Client: Which surface of the target does this nanobody cover?

Consultant: The target is an AlpA family transcriptional regulator from Burkholderiales. The surface in question spans its extended N-terminal segment, a long loop and a helical stretch near the C-terminus. All structures and binding outcomes here come from computation, not measurement.

Client: The target sequence is MNPPTQITYPAGALLRVSQICRNTKTGQPGLLPINRATWYKWIAAGRVPEGRKLGEKTTVWPIEQVLNIGHAADA

The starting nanobody, numbered sequentially rather than by an antibody scheme, is QVQLQESGGGLVQAGGSLRLSCAASGTLDGIIYRGWYRQAPGKEREFVATIFSFGRPDYADSVKGRFTISRDNAKNTVYLQMNSLKPEDTAVYYCAVLITDGTVTLYWGQGTQVTVSS

A model of the two together, with the target as the first chain:
């Protein structure tokens, strides 16, 4: 079995849920170890901020917000 | 650049235990999380356990109470203690590390095979 593909993003990148979470059709990993359902559960629980809409059907999160998902425990 | 090496896999009977290790080397500033994933042949990779640099461990429902993730930051090593193993746990287990240092990169190990026979 081949190792997974490495994922790299520049600072300041704006990410869609398909880049954050595992792609359920292809099995390709996202940036985080979770599926979309978990991501939206985290948003509903206040662990992750709601995304910013860039258009009618495009919601994004700054990569820095994606990386801060564990920082809530510091409070 | 970061390299990850898993070890500790093998063949074990159902009900048995294994401890996986993942040693990280290279430039390790800026670790966001370390974790374990697994993939059985013909299936999608699934989350097993993660430990953020400043958070508590989190587990997939299928392994809660049986698996424990821990870390030794001085050795840059993360562990997965797997108890009460079931045939359904058979998979290649991958270590993953998310690091930020100007760019954001998710690094993966080569994987270690865990086979649980009934």
């Amino acid at each position: 079995m081949n190792p997974p593909t490495q994922i790299t993003y520049p600072a300041g990148a704006l990410l869609r849920v398909s880049q954050i979470c595992r792609n359920t059709k292809t099995g390709q990993p996202g940036l985080l170890p979770i599926n979309r359902a978990t991501w939206y559960k985290w948003i509903a629980a206040g662990r992750v901020p709601e995304g910013r809409k860039l258009g009618e059907k495009t919601t994004v999160w700054p990569i820095e917000q994606v990386l801060n998902i564990g920082h809530a425990a510091d409070a | 650049q970061v390299q990850l090496q898993e070890s500790g896999g093998g063949l074990v009977q159902a009900g048995g235990s294994l401890r996986l290790s993942c040693a990280a080397s290279g430039t390790l500033d800026g670790i966001i999380y370390r974790g374990w994933y697994r993939q059985a042949p013909g299936k999608e990779r699934e989350f097993v356990a993660t430990i953020f640099s400043f958070g508590r461990p989190d587990y997939a429902d299928s392994v809660k109470g049986r698996f424990t993730i821990s870390r030794d930051n001085a050795k840059n090593t993360v562990y997965l203690q797997m108890n009460s193993l079931k045939p359904e746990d058979t998979a290649v287990y991958y270590c993953a590390v998310l690091i930020t240092d100007g760019t954001v990169t998710l690094y993966w190990g080569q994987g270690t095979q865990v086979t649980v026979s009934s």

Each trial edits the reference, the best design so far. Suppose L98Q and L106F, both in CDR3, are present. Does the nanobody become a poorer binder?

Consultant: Yes, it is predicted to be poorer. Neither the start nor this variant settles into a reliable pose, so contacts cannot explain why. The start remains the reference.

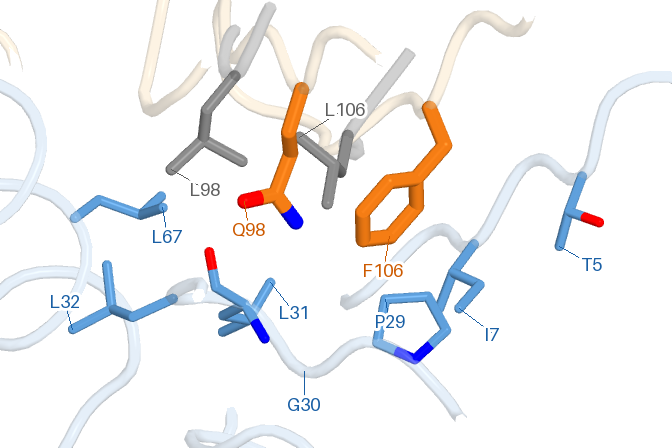
L98Q and L106F near target Ile7, Pro29 and Leu31, with old side chains gray, new ones orange and target residues blue. These views use one predicted model apiece and draw its polar contacts as dashes; the description keeps to bonds found in a majority of the models.

Client: Does L106W make a better or a worse binder?

Consultant: A worse one, by prediction, so it is dropped. Tryptophan adds considerable bulk to CDR3, but the pose stays too uncertain to say what it meets.

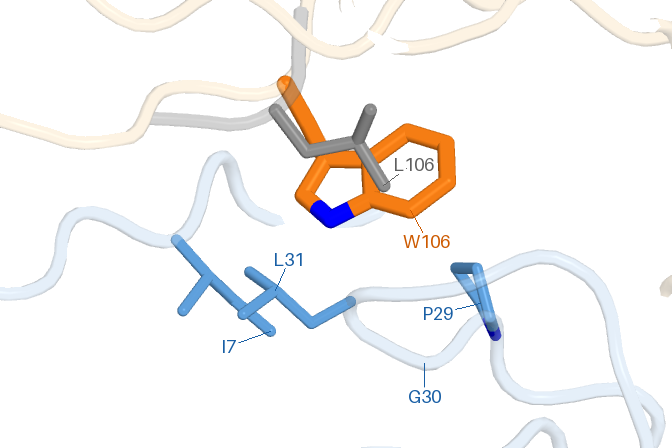
L106W with target Ile7, Pro29, Gly30 and Leu31.

Client: Would you expect L106F alone to loosen the hold?

Consultant: Yes, the computed hold loosens, again without a dependable pose. Both aromatic replacements trail the binder's Leu106, which stays. L98Q therefore need not have caused the earlier decline.

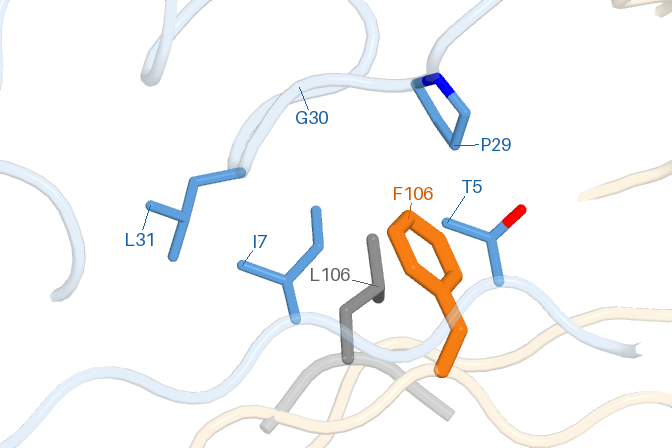
L106F with target Thr5, Ile7, Pro29 and Leu31.

Client: Suppose CDR2 carries F52W. Is binding poorer?

Consultant: No, it is predicted to be better, and this becomes the reference. A credible pose emerges, with Trp52 against target Leu32, Pro33, Ile69 and Gly70. The larger ring plausibly bridges the loop and the helical stretch better than phenylalanine.

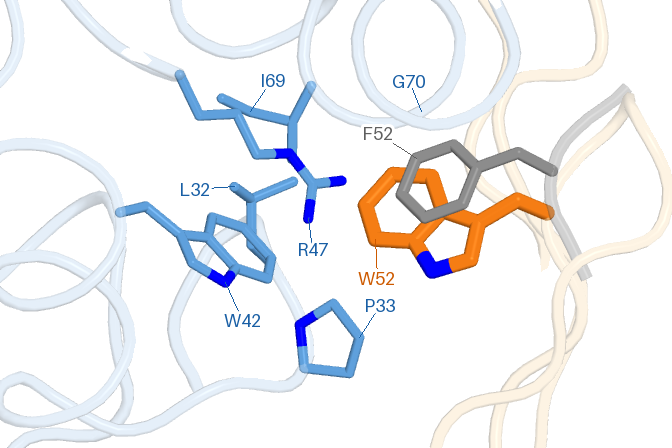
F52W with target Leu32, Pro33, Ile69 and Gly70.

Client: How do you assess T100D with G102D, in CDR3: better or worse?

Consultant: Neither; predicted binding stays comparable, and the reference stands. Asp100 rests against target Leu67 as threonine does, and Asp102, like glycine, only grazes target Ala11. Binder Phe54 and Thr103 pick up packing on target Gly70 and Thr8 respectively, but neither new charge finds a partner.

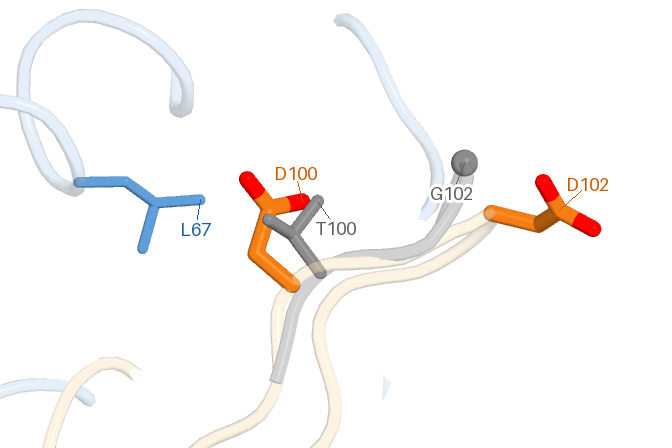
T100D and G102D with target Leu67.

Client: Would S53D in CDR2, together with L98I, weaken the grip?

Consultant: Yes, sharply in the model, and both are discarded. Binder Ser53 has no consistent target contact, while Leu98 lies against target Leu31; with the edits, the pose becomes unreliable. Either the added charge or isoleucine's branching near the backbone could be responsible.

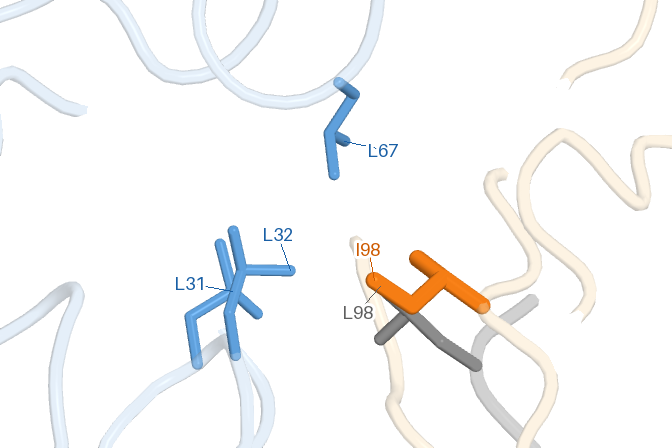
L98I with target Leu31, Leu32 and Leu67.

Client: Suppose G55R is present in CDR2. Is that a poorer binder?

Consultant: No, it is predicted to be about as good, and is not kept. Glycine makes no lasting contact, whereas Arg55 forms a salt bridge with target Asp74 but also approaches target Arg47. Attraction and repulsion may cancel. Meanwhile binder Arg56 leaves Arg47, and Phe54 replaces Trp52 against target Gly70.

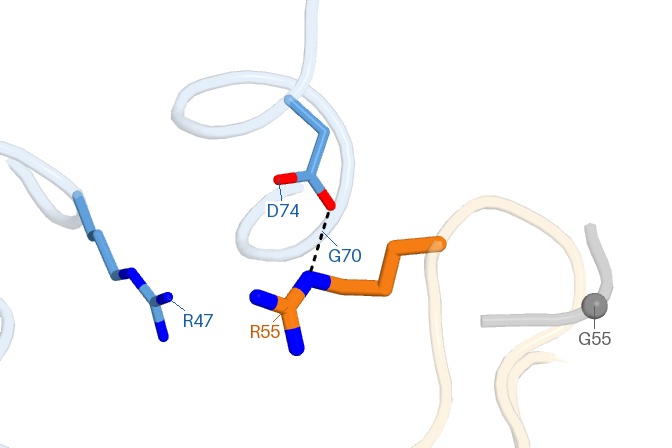
G55R, with the old binder overlaid on the new pose, near target Arg47, Gly70 and Asp74.

Client: Is the binder better or worse with L98M?

Consultant: Far better, as predicted, making this the reference. Met98 touches target Leu31 just as leucine does, but its surroundings shift. Binder Tyr33 moves its hydrogen bond from the backbone of target Leu31 to that of Gly30, and framework Arg45 gains a backbone-to-backbone bond with target Gly27. Trp52 trades target Leu32 for Ile34, and binder Phe47 leaves target Pro33. I infer that flexible, unbranched methionine lets the loop seat more comfortably.

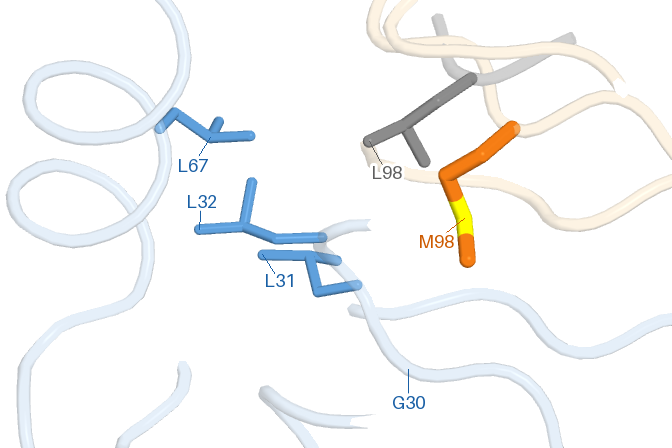
L98M with target Gly30, Leu31, Leu32 and Leu67.

Client: Would you expect S53K with L106W to loosen the hold?

Consultant: Yes, the modelled hold loosens, so neither stays. Lys53 keeps serine's backbone hydrogen bond to target Asp74. Trp106 retains packing on target Ile7 and Pro29 and adds Gly30, but lacks leucine's backbone pairing with Ile7. Despite some new CDR2 contacts, binder Asp58 also loses its salt bridge to target Arg22. Bulk at 106 may disturb the pairing, though this trial cannot separate the edits.

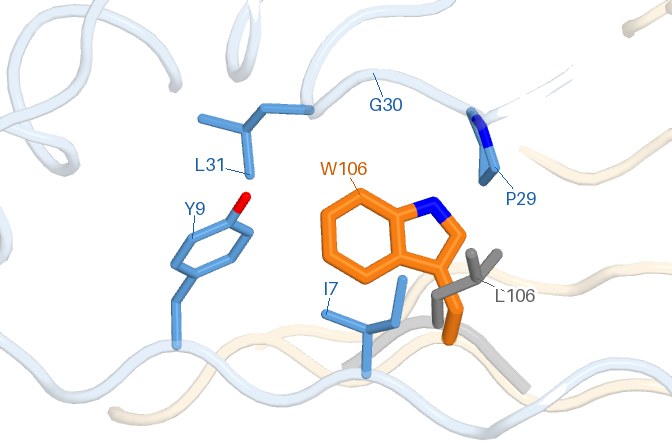
L106W with target Ile7, Pro29 and Gly30.

Client: Suppose we have D58A in CDR2. Does binding suffer?

Consultant: Yes, predicted binding is far poorer, and Asp58 stays. Alanine cannot form the salt bridge with target Arg22, and no trustworthy pose remains. That suggests the charge pair anchors the interface.

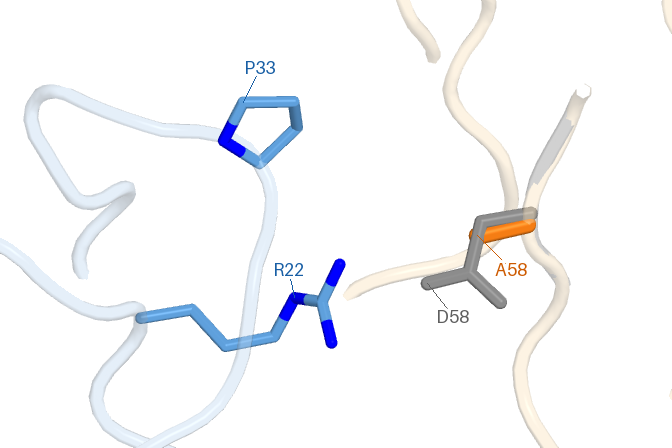
D58A, overlaid on the earlier pose, with target Arg22 and Pro33.

Client: What about I32V in CDR1 with G102E: better or worse?

Consultant: Much worse in the prediction, so both are dropped. In the reference, binder Ile32 contacts target Leu67 and Gly102 just brushes target Ala11; the variant has no clear pose. Since aspartate at 102 is tolerated in an earlier pair, I suspect the shorter valine, but neither edit is isolated.

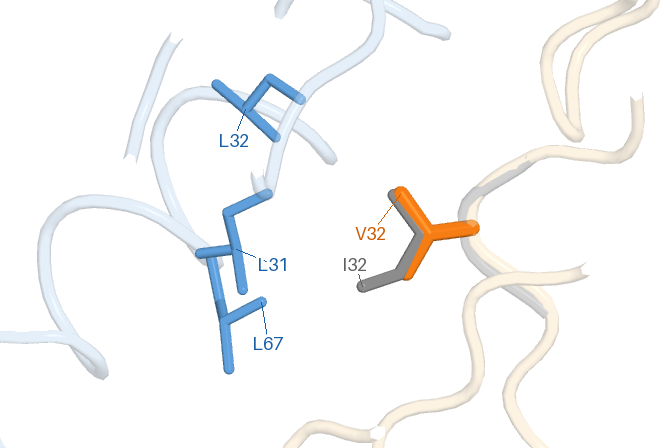
I32V, overlaid on the earlier pose, with target Leu31, Leu32 and Leu67.

Client: Would F54Y, in CDR2, slacken the hold?

Consultant: Yes, the computed hold is weaker, and the reference is unchanged. Phe54 lies against target Asp74 and Ala75, with its backbone hydrogen-bonded to Asp74. Tyr54 instead packs against target His71 and bonds to its backbone, and binder Ser53 loses its own bond to Asp74. The added hydroxyl seems to draw CDR2 away from a more useful partner.

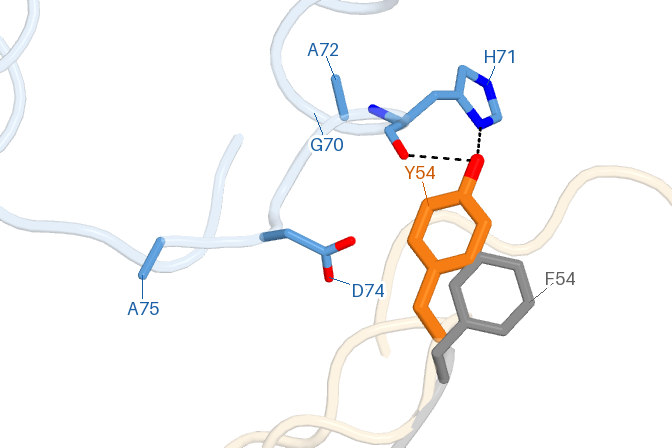
F54Y with target His71, Asp74 and Ala75.

Client: Suppose CDR3 has T103E. Is the binder poorer?

Consultant: No, it is predicted to be better and becomes the reference. Threonine only skims target Thr8, Tyr9, Pro10 and Ala11, whereas Glu103 settles against Thr8. No salt bridge appears, so the longer reach may matter more than the charge.

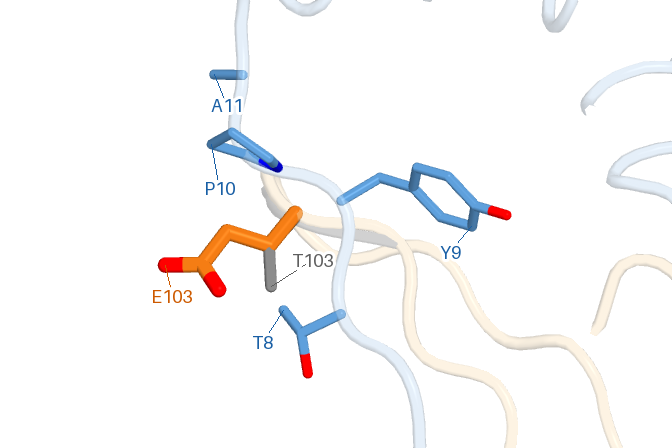
T103E with target Thr8, Tyr9, Pro10 and Ala11.

Client: Do L28I in CDR1 and F54L make a better or a worse binder?

Consultant: A better one, the model says, and both enter the reference. Binder residue 28 has no regular target contact before or after. Leu54 preserves phenylalanine's packing and backbone bond with target Asp74, so a ring appears unnecessary there. The contacts do not explain the gain, and neither edit can take sole credit.

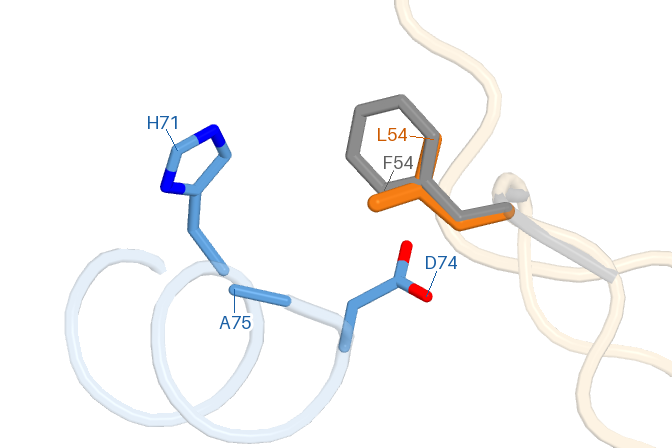
F54L with target His71, Asp74 and Ala75.

Client: Would you expect T50W with W52M, both in CDR2, to loosen the grip?

Consultant: Yes, the predicted grip loosens greatly, and neither is kept. Binder Thr50 and Trp52 both meet target Pro33, with Trp52 also reaching Gly70 and Asp74. The variant has no convincing pose. Tryptophan may crowd position 50, methionine may fail to replace the broad ring at 52, or both.

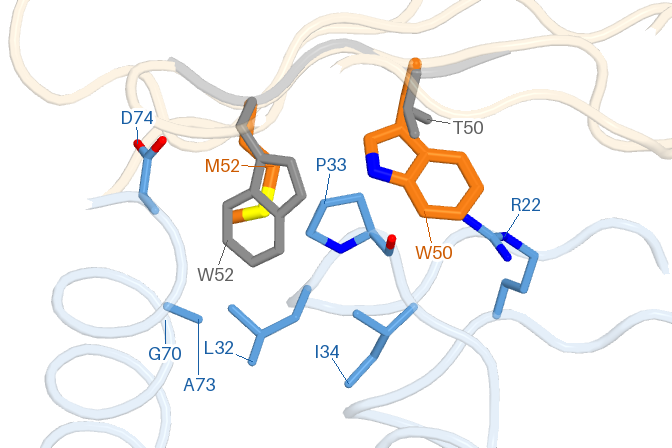
T50W and W52M, overlaid on the earlier pose, with target Pro33, Gly70 and Asp74.

Client: Suppose Y33K is present in CDR1. Is binding poorer?

Consultant: Yes, far poorer by prediction, so Tyr33 stays. It lies against target Leu32 and Pro33 while hydrogen-bonding to the backbone of Gly30. With lysine the pose is uncertain, probably because a flexible, charged chain replaces a flat ring on a nonpolar patch.

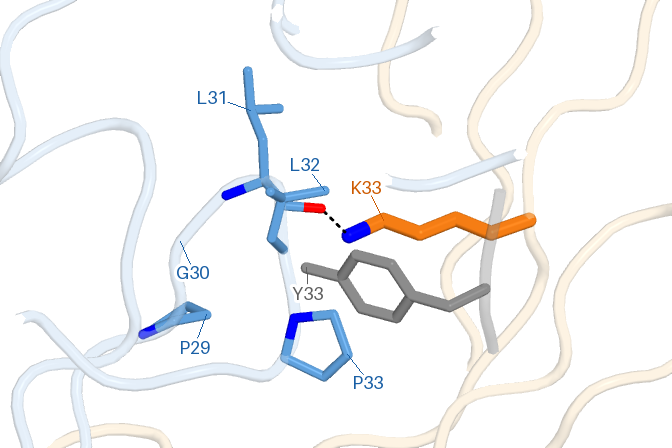
Y33K with target Gly30, Leu32 and Pro33.

Client: Which design is best overall?

Consultant: The one carrying L28I, F52W, F54L, L98M and T103E. It is predicted to bind far better than the start, with a confidently modelled interface.

Its sequence is QVQLQESGGGLVQAGGSLRLSCAASGTIDGIIYRGWYRQAPGKEREFVATIWSLGRPDYADSVKGRFTISRDNAKNTVYLQMNSLKPEDTAVYYCAVMITDGEVTLYWGQGTQVTVSS

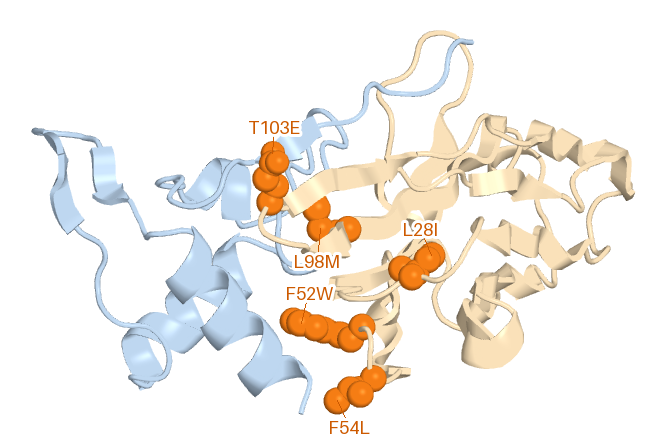
The whole final complex, with the target pale blue, the binder pale orange and side chains that differ from the start as orange spheres.

Client: So what does this target want from a binder?

Consultant: The predictions favor nonpolar packing on the target's Leu31 to Pro33 loop, supported by well-placed polar bonds. On the binder, that means flexible methionine at 98 against Leu31, tyrosine at 33 for packing and a backbone hydrogen bond, and tryptophan at 52 spanning Pro33 and Gly70. They also favor aspartate at 58 opposite target Arg22, a side chain such as leucine at 54 that leaves the backbone bonded to target Asp74, and glutamate at 103 against target Thr8.

Binder Val104 and Leu106 pair backbone to backbone with target Tyr9 and Ile7, while framework Tyr37, Arg45, Tyr94 and Trp108 cover the target's N-terminal segment and nearby loop. Of these, only 106 is varied.

The predictions argue against aromatics at binder position 106, tyrosine at 54, lysine at 33 and removing the charge at 58. The pairs S53D with L98I, I32V with G102E, and T50W with W52M are also strongly disfavored, though the blame within each is unresolved. An extra salt bridge brings no predicted gain when, as with Arg55, it also sits beside a like charge.